# Fitting a helical minibinder to chorismate lyase

How can a small helical protein grip a surface where greasy side chains lie among charged ones? It must cover the nonpolar groups without burying a charge that has no partner. That is the problem posed by a largely β-strand site on 4-hydroxybenzoate synthetase (chorismate lyase) from Bibersteinia trehalosi. Every structure and outcome here comes from computational prediction, and no binding was measured.

Target sequence: MSPQDLRLYRSLLSCPAWQQHKNNLPVEVAKWLLHTSSLTEKLQGVCHCFQVEVLQEGWQHIAQWGLCWVREVVLKCGTTEWIFAQTILPQATIDNVAQPVLTLGEKAIGLWLFPQNPKRISLEWQRKNSLYARRSELLLKGYPIEIKELFLKDFPFTYETNHSAV

Starting binder, 64 residues: SSDREFQALMASMRRKIPHASESELIAMAYGLFEMLRQSRSPEHAAELYRMLQRVARQLDRLDQ

Backbone model:
């Protein structure tokens, strides 16, 4: 992951074009973007060498949320970068329900989070620069978590290439 | 124009939550997330957080 790529991916996830409508998605893309259970579990089902690389994490001030723990990772199959993910946890979320995220390391946050049955408030998607992204808004015991996931150019949606990237 | 309207909205949500369905509570939470995203007032953000907590407690009660 180059510094230029990281800046681009952050910029794409900041685009305010999020939508909930399914009608504009190809079926194979929708199966991934609109998946409401653990995305990590689905990834592990199609990739035998699934890996998480932490690119950056730390405290940041996010205007509307205040102080947040921001965790940015790339999800890989072997050496192929599949998904850039950004998780935003307000300080109140960390302090009350998500302290283990501070020491999560190179483990997928979804494997810690989804067994606790968070309440999903929304799942939205967008397309920019030919890349698809999704945004999840969740409540864990009443505390907000936001997860954004950018599906990178080599992600195998299968509808476009029918080739495995594994 | 906005603080009186904001407080009226918060009071209205507080009155509706005990009688709201699960789908209505999820819609309230979605609206609260959107209001948080657009908020420029720390005081309004704090109230929105408290309202999210109230909605979440009611959702938990309905799941029992």
């Amino acid at each position: 992951m180059s510094p230029q790529d990281l800046r681009l991916y952050r910029s794409l996830l900041s685009c305010p074009a999020w939508q909930q409508h399914k009608n504009n998605l190809p079926v194979e893309v929708a199966k991934w973007l609109l998946h409401t259970s653990s995305l990590t579990e689905k990834l592990q089902g199609v990739c035998h060498c699934f890996q998480v690389e932490v690119l950056q994490e730390g405290w940041q001030h996010i205007a509307q949320w205040g102080l947040c723990w921001v965790r940015e990772v790339v999800l890989k199959c072997g050496t192929t970068e599949w998904i850039f993910a950004q998780t935003i946890l307000p300080q109140a979320t960390i302090d009350n329900v998500a302290q283990p995220v501070l020491t999560l390391g190179e483990k997928a946050i979804g494997l810690w989070l989804f067994p606790q049955n968070p309440k999903r408030i929304s799942l939205e998607w967008q397309r920019k620069n030919s890349l698809y992204a999704r945004r999840s808004e969740l409540l864990l015991k009443g505390y907000p978590i936001e997860i954004k996931e950018l599906f990178l150019k080599d992600f195998p949606f299968t509808y476009e290439t029918n080739h495995s990237a594994v | 124009s906005s603080d009186r309207e904001f407080q009226a909205l918060m009071a209205s949500m507080r009155r509706k939550i005990p009688h709201a369905s699960e789908s209505e509570l999820i819609a309230m939470a979605y609206g609260l997330f959107e209001m948080l995203r657009q908020s420029r007032s720390p005081e309004h953000a704090a109230e929105l957080y408290r309202m999210l907590q109230r909605v979440a407690r009611q959702l938990d009660r309905l799941d029992q």

The binder faces the site with its second and third helices. Each step alters the best design so far and is compared with it. Target residues are always marked as such; all others belong to the binder.

## Step 1: A56→L

A56, in helix 3, rests against target G142. What is the expected affinity change for A56→L?

Prediction: A large decrease. The starting design stays.

No reliable bound arrangement emerges, so there are no new contacts to inspect. Leucine may reach too far for a position so close to the target's backbone.

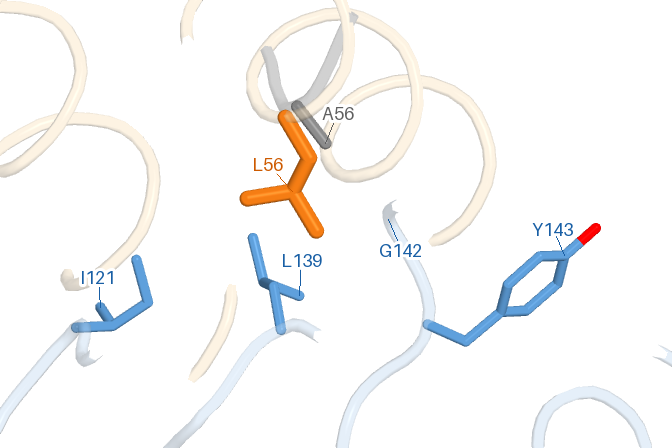
A56→L laid onto the earlier pose near target I121, L139, G142 and Y143, with the old side chain gray, the new one orange and target residues blue. Here and below, any dashes link polar atoms that lie close in one sampled model; the text goes by what most predictions agree on, which may be fewer bonds.

## Step 2: R37→H

R37, in helix 2, forms salt bridges with target E137 and E146 but lies near the positive target R135. How would you describe the impact of R37→H on binding?

Prediction: Strongly positive, most likely. H37 is carried forward.

Histidine hydrogen-bonds to all three residues and also leans against target R135. Being mostly uncharged, it probably keeps the polar partners while escaping the repulsion.

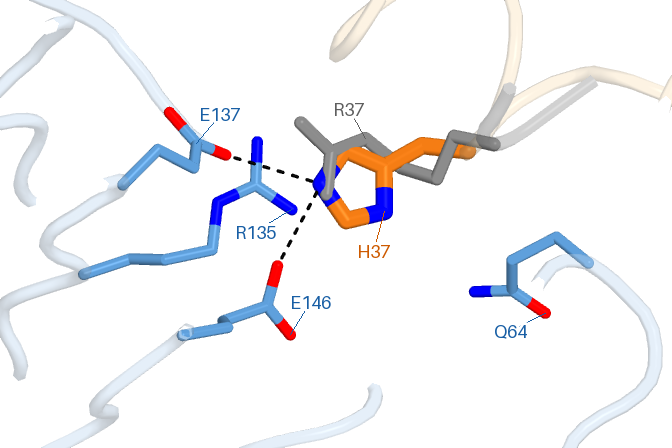
R37→H with target Q64, R135, E137 and E146.

## Step 3: F33→L/D63→E

F33, in helix 2, contacts target W65, I121, E137, L139 and P144. D63, in helix 3, pairs with target K119. What's the binding verdict on F33→L/D63→E?

Prediction: Unfavorable, with much weaker binding. Neither substitution is kept.

E63 preserves the salt bridge, but L33 reaches only target I121 and E137. H37 loses target R135, and E22 loses its bridge to target K119. New contacts from H37 to target W65 and Q53 to target Y143 apparently cannot compensate. Thinner packing at 33 is a plausible cause in this setting, though it is not tested alone.

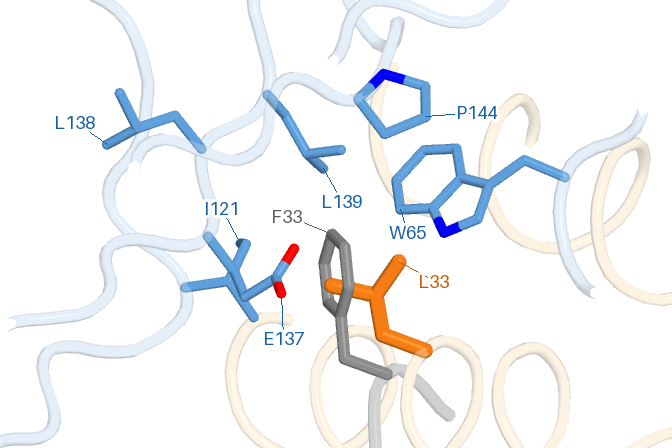
F33→L with target W65, I121, E137, L138, L139 and P144.

## Step 4: Y30→K/F33→L/H37→K/L52→M

Y30 hydrogen-bonds to target Q20 and E124, F33 covers the nonpolar patch, H37 holds its polar partners, and L52 touches target W65 and P144. Which way does binding move when all four change?

Prediction: Upward; binding improves. All four are carried forward.

The binder shifts its pose. K30 lies against target I121, and L33 reaches target I121, E137, L139 and P144. K37 rests on target Q64 and W65 and bridges to target E137, though target R135 remains close. M52 meets target G142.

Elsewhere, Y49 gains target A92 and Y143, and Q53 hydrogen-bonds to target Y143, while E22 and E34 lose salt bridges. The new seating may be what suits leucine at 33, but no single substitution can take the credit.

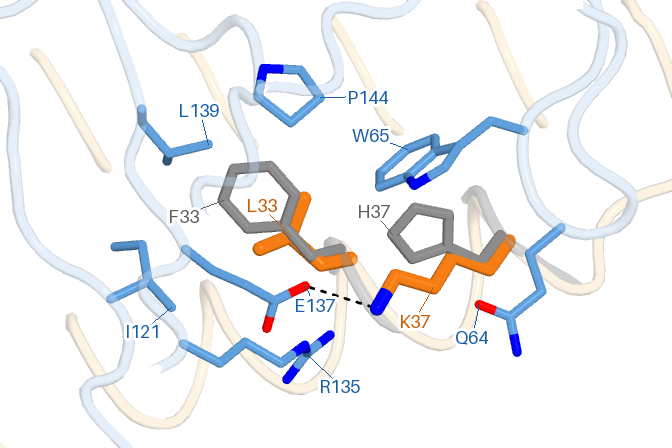
F33→L and H37→K, with the old binder laid onto the new pose, among target Q64, W65, I121, R135, E137, L139 and P144.

## Step 5: L59→M

L59, in helix 3, lies against target K119. If L59→M were built, would it outbind the best design so far?

Prediction: Probably not; they'd be even. L59 stays.

Methionine makes the same contact. Lysine has a hydrocarbon stem beneath its charged tip, and either side chain can presumably cover it.

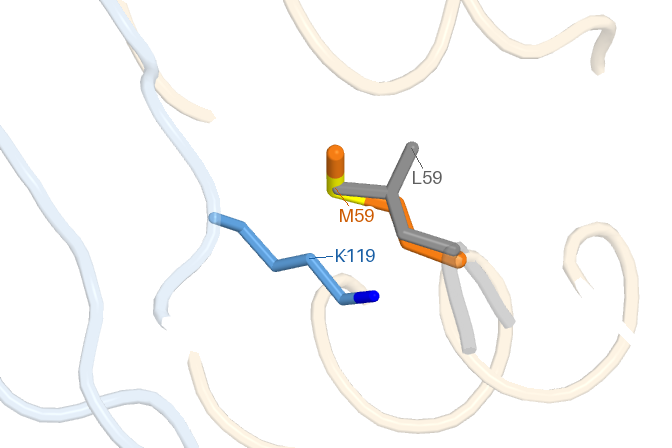
L59→M beside target K119.

## Step 6: K30→L/L59→F

K30 touches target I121, and L59 touches target K119. What affinity change do you expect from K30→L/L59→F?

Prediction: A decrease. The pair is dropped.

Both new residues keep those partners, but L33 trades target I121 and L139 for target W65. This disturbed packing may be the cost, and either substitution could be responsible.

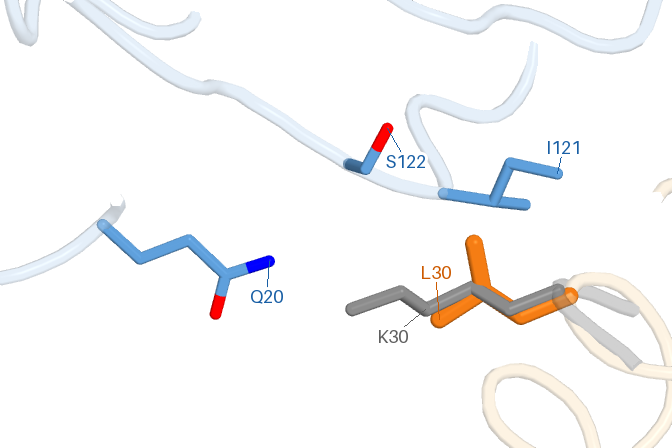
K30→L with target Q20, I121 and S122.

## Step 7: A27→G

A27, in helix 2, has no lasting contact with the target. How would you describe the impact of A27→G?

Prediction: Negligible, most likely. A27 stays.

Glycine makes no steady contact either. It tends to loosen helices, but no such penalty shows here.

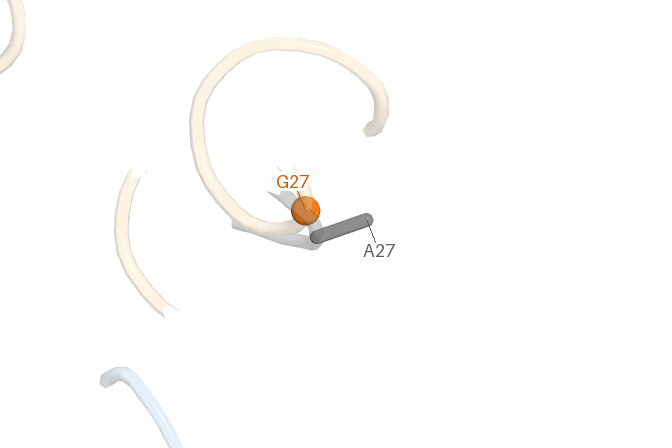
A27→G, with no target residue near enough to draw.

## Step 8: Y49→F

Y49, in helix 3, nestles against target A92, Y143 and P144. What's the verdict on Y49→F, which removes just the hydroxyl?

Prediction: Unfavorable, with weaker binding. Y49 stays.

Phenylalanine touches the same residues, so the contacts do not explain the loss.

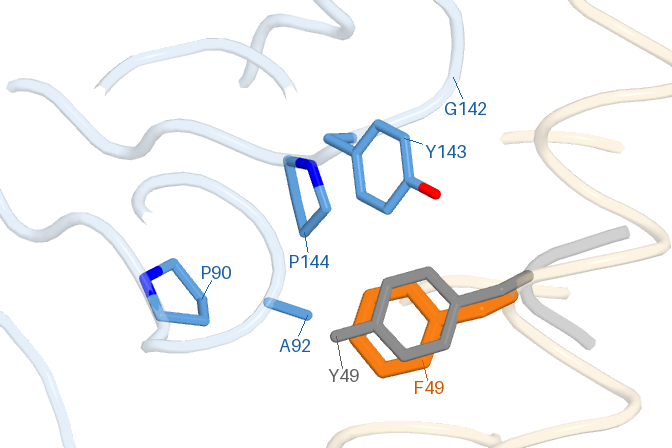
Y49→F with target P90, A92, G142, Y143 and P144.

## Step 9: K30→Y/K37→R/S41→D/M52→L

K30 touches target I121, K37 spans target Q64, W65 and E137, and M52 meets target G142. S41, in a loop, has no regular partner. In which direction does binding change for this variant?

Prediction: Sharply downward; binding deteriorates. None of the four is kept.

Y30 regains hydrogen bonds to target Q20 and E124, L52 moves to target L139, and D41 finds no partner. R37 adds a bridge to target E146 but leaves target W65 and remains near target R135. Arginine may be a poor fit, as step 2 suggests, though the blame cannot be assigned. Extra polar contacts do not guarantee a better design.

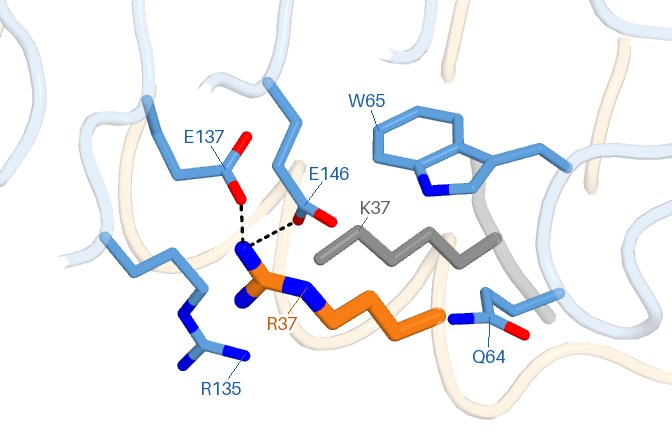
K37→R with target Q64, W65, R135, E137 and E146.

## Step 10: L59→D

L59 covers part of target K119, and L59→D puts an opposite charge beside that lysine. Would this variant beat the best design so far at binding?

Prediction: Probably not; it would fall far short. L59 stays.

The complex cannot be placed with confidence. Since methionine is tolerated, the position seems to need a nonpolar side chain, and short, charged aspartate offers little cover for a lysine stem.

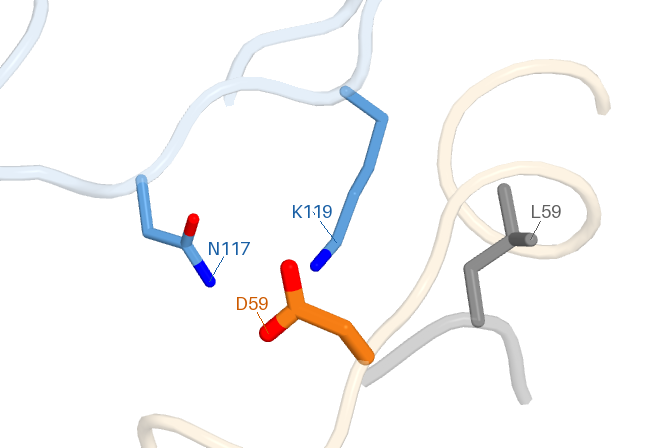
L59→D laid onto the earlier pose near target N117 and K119.

## Step 11: K30→Y

K30 lies against target I121. What is the expected affinity change for K30→Y alone?

Prediction: None to speak of. K30 stays.

Tyrosine keeps that contact and adds target S122, while L33 picks up target W65. Position 30 appears to have some latitude, and tyrosine by itself does not account for step 9.

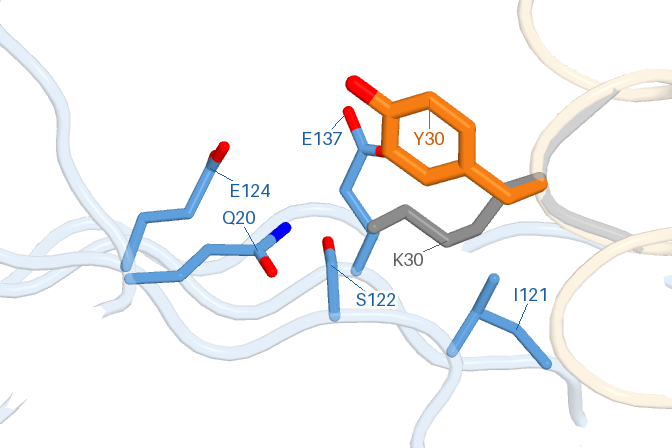
K30→Y with target Q20, I121, S122, E124 and E137.

## Step 12: K37→W

K37 rests its stem on target Q64 and W65 and pairs its charge with target E137. How would K37→W affect binding?

Prediction: Negatively, most likely. K37 stays.

Tryptophan settles against target W65, P90 and P144, but the salt bridge disappears and L36 loses target W65. Added nonpolar surface seems a poor exchange for a polar partner to target E137.

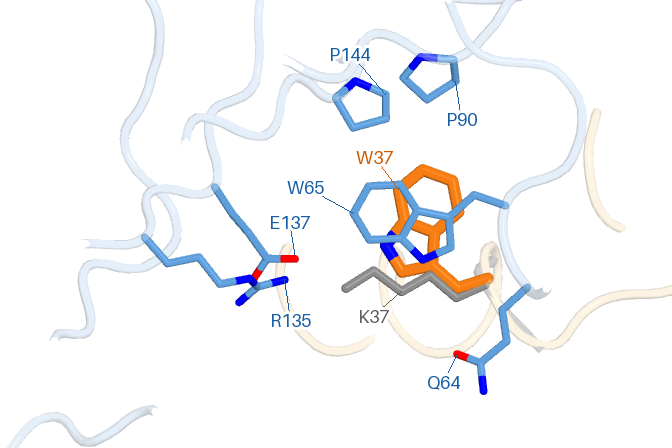
K37→W with target Q64, W65, P90, R135, E137 and P144.

## Step 13: L33→F

L33 contacts target I121, E137, L139 and P144. What's the binding verdict on L33→F, a return to the starting residue?

Prediction: Unfavorable, with much weaker binding. L33 stays.

The ring gains target W65 and I145 but gives up target I121 and L139. K37 loses target Q64, although K30 gains a bridge to target E137. Set beside step 3, this suggests that the preferred size at 33 depends on the neighbors and the pose.

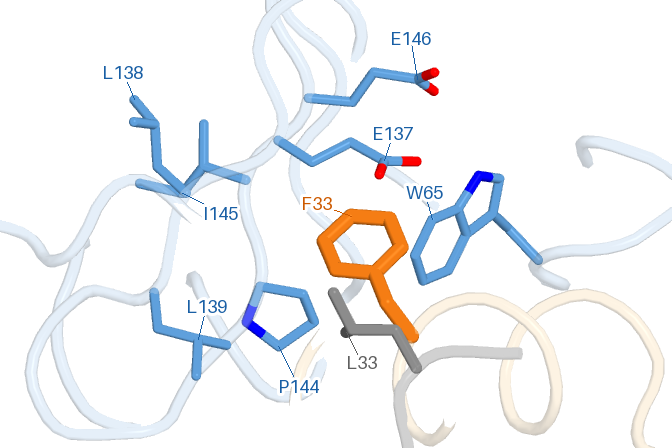
L33→F with target W65, E137, L138, L139, P144, I145 and E146.

## Step 14: A29→G/A56→V

A29 touches target I121, and A56 now touches target K141. Which way does binding go with A29→G/A56→V?

Prediction: Upward; binding improves. Both are carried forward.

G29 only grazes target I121, while V56 fits among target K119, L139, K141 and G142. L33 exchanges target L139 for target W65. Compact, branched valine may fill spare room, and glycine may let the helix settle, but their contributions are not separated.

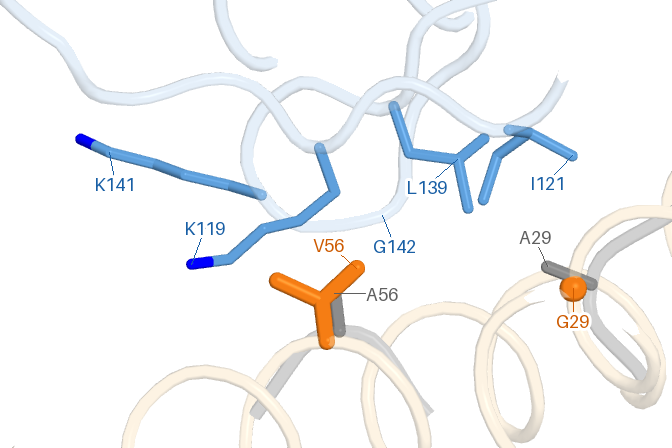
A56→V and A29→G with target K119, I121, L139, K141 and G142.

## Step 15: E22→Y/D60→E

E22 now has no steady partner, and D60 forms a salt bridge with target K119. If built, would E22→Y/D60→E outbind the best design so far?

Prediction: Probably not; they'd be even. Neither is kept.

Both new residues merely brush target K119, and K30 gains target S122. The D60 bridge seems dispensable here, perhaps because D63 also pairs with that lysine.

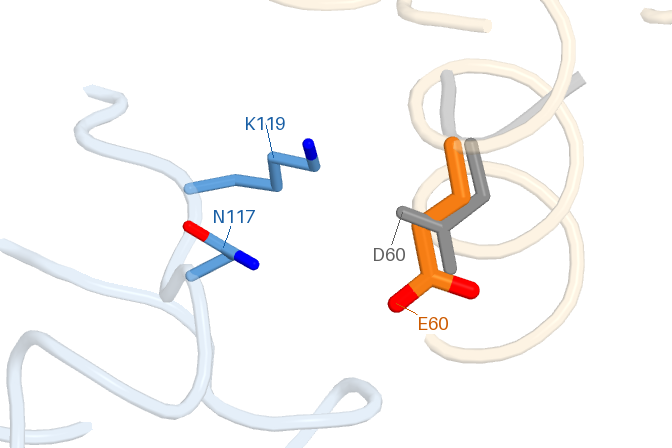
D60→E with target N117 and K119.

## Step 16: V56→L

V56 sits among target K119, L139, K141 and G142. What affinity change do you expect from V56→L?

Prediction: A large decrease. V56 stays.

Leucine loses target G142. Q53 parts from target Y143, and D60 loses its bridge to target K119, though E22 gains one. Together with step 1, this suggests that the longer side chain pushes helix 3 out of place.

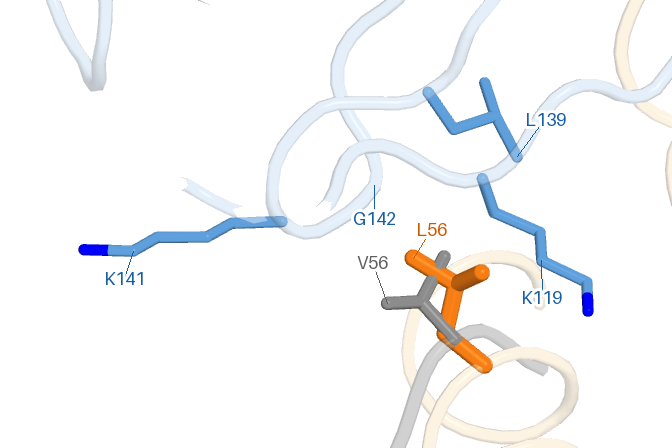
V56→L with target K119, L139, K141 and G142.

## Step 17: E47→Q/D63→E

E47 has no persistent target contact, while D63 pairs with target K119. How would you describe the impact of E47→Q/D63→E?

Prediction: Negligible, most likely. Neither is kept.

Q47 stays clear of the target. E63 keeps the bridge and adds a hydrogen bond to target N117, which may be too exposed to water to be worth much.

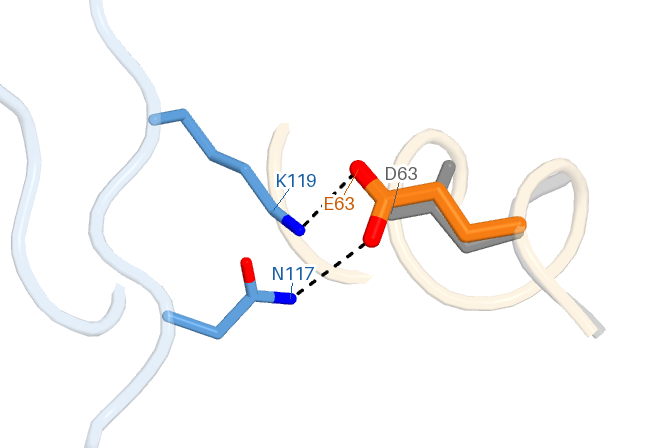
D63→E, in the double variant, with target N117 and K119.

## Step 18: D63→E

D63 bridges to target K119 from the end of helix 3. What's the verdict on D63→E alone?

Prediction: Indifferent, with no real change. D63 stays.

The same bridge and hydrogen bond appear. Either acid seems to serve, which points toward F33→L as the trouble in step 3, although the surrounding design has since changed.

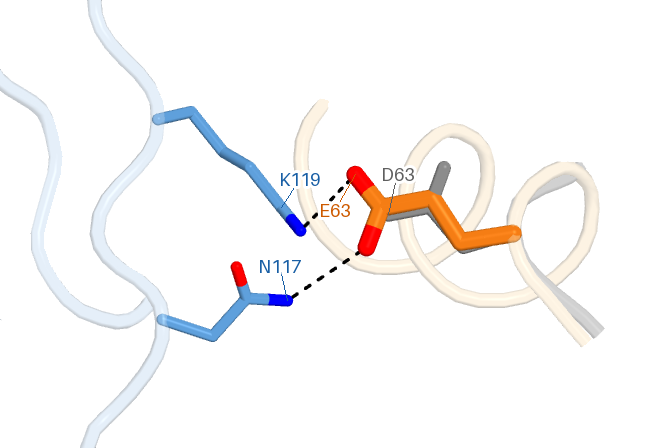
D63→E alone, with target N117 and K119.

## Step 19: M28→F

M28, in helix 2, does not regularly touch the target. In which direction, if any, does M28→F move binding?

Prediction: No directional change. M28 stays.

Phenylalanine also makes no lasting contact, so its ring presumably has nothing to offer the interface.

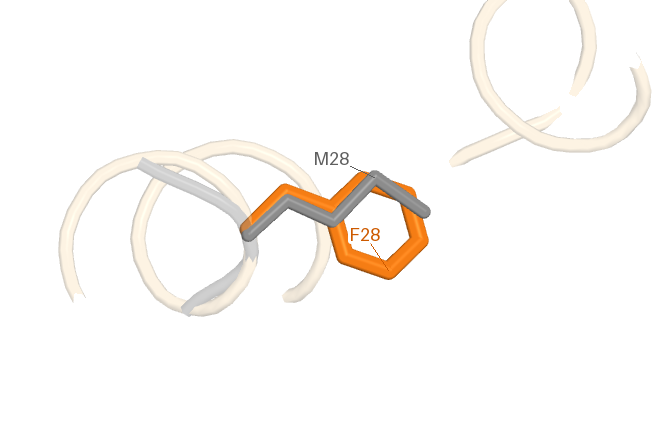
M28→F, with no target residue within drawing range.

## What this target wants from a binder

The best design overall comes from step 14. It differs from the start by A29→G/Y30→K/F33→L/R37→K/L52→M/A56→V, has a confidently modelled interface, and is predicted to bind much better.

Final sequence: SSDREFQALMASMRRKIPHASESELIAMGKGLLEMLKQSRSPEHAAELYRMMQRVVRQLDRLDQ

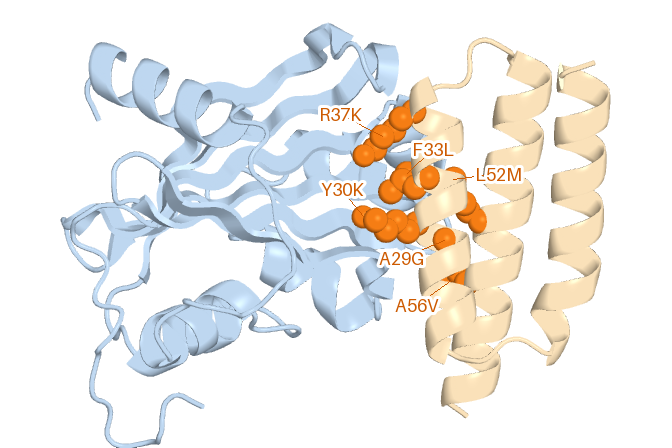
The final complex, with the target pale blue, the binder pale orange and side chains that differ from the start as orange spheres.

On helix 2, the predictions favor nonpolar cover from I26 on target I121 and from L33 on target W65 and P144. Position 37 does best with a polar partner for target E137: histidine in the early design, or lysine in the shifted pose. K30 also bridges to target E137 in the final model, though tyrosine did as well there when tried.

On helix 3, they favor tyrosine at 49 against target A92, Y143 and P144, with M52 on target L139 and G142 and Q53 hydrogen-bonded to target Y143. Position 56 suits a compact side chain, best of all valine, tried alongside G29. Target K119 takes leucine or methionine at 59, with acids nearby at 60 and 63.

The predictions argue against leucine at 56, aspartate at 59, phenylalanine at 49, tryptophan and probably arginine at 37, and phenylalanine at 33 once the pose has shifted. Changes tried away from the interface make little difference. Overall, they favor side chains that fit the pose over those that simply add bulk or polar contacts.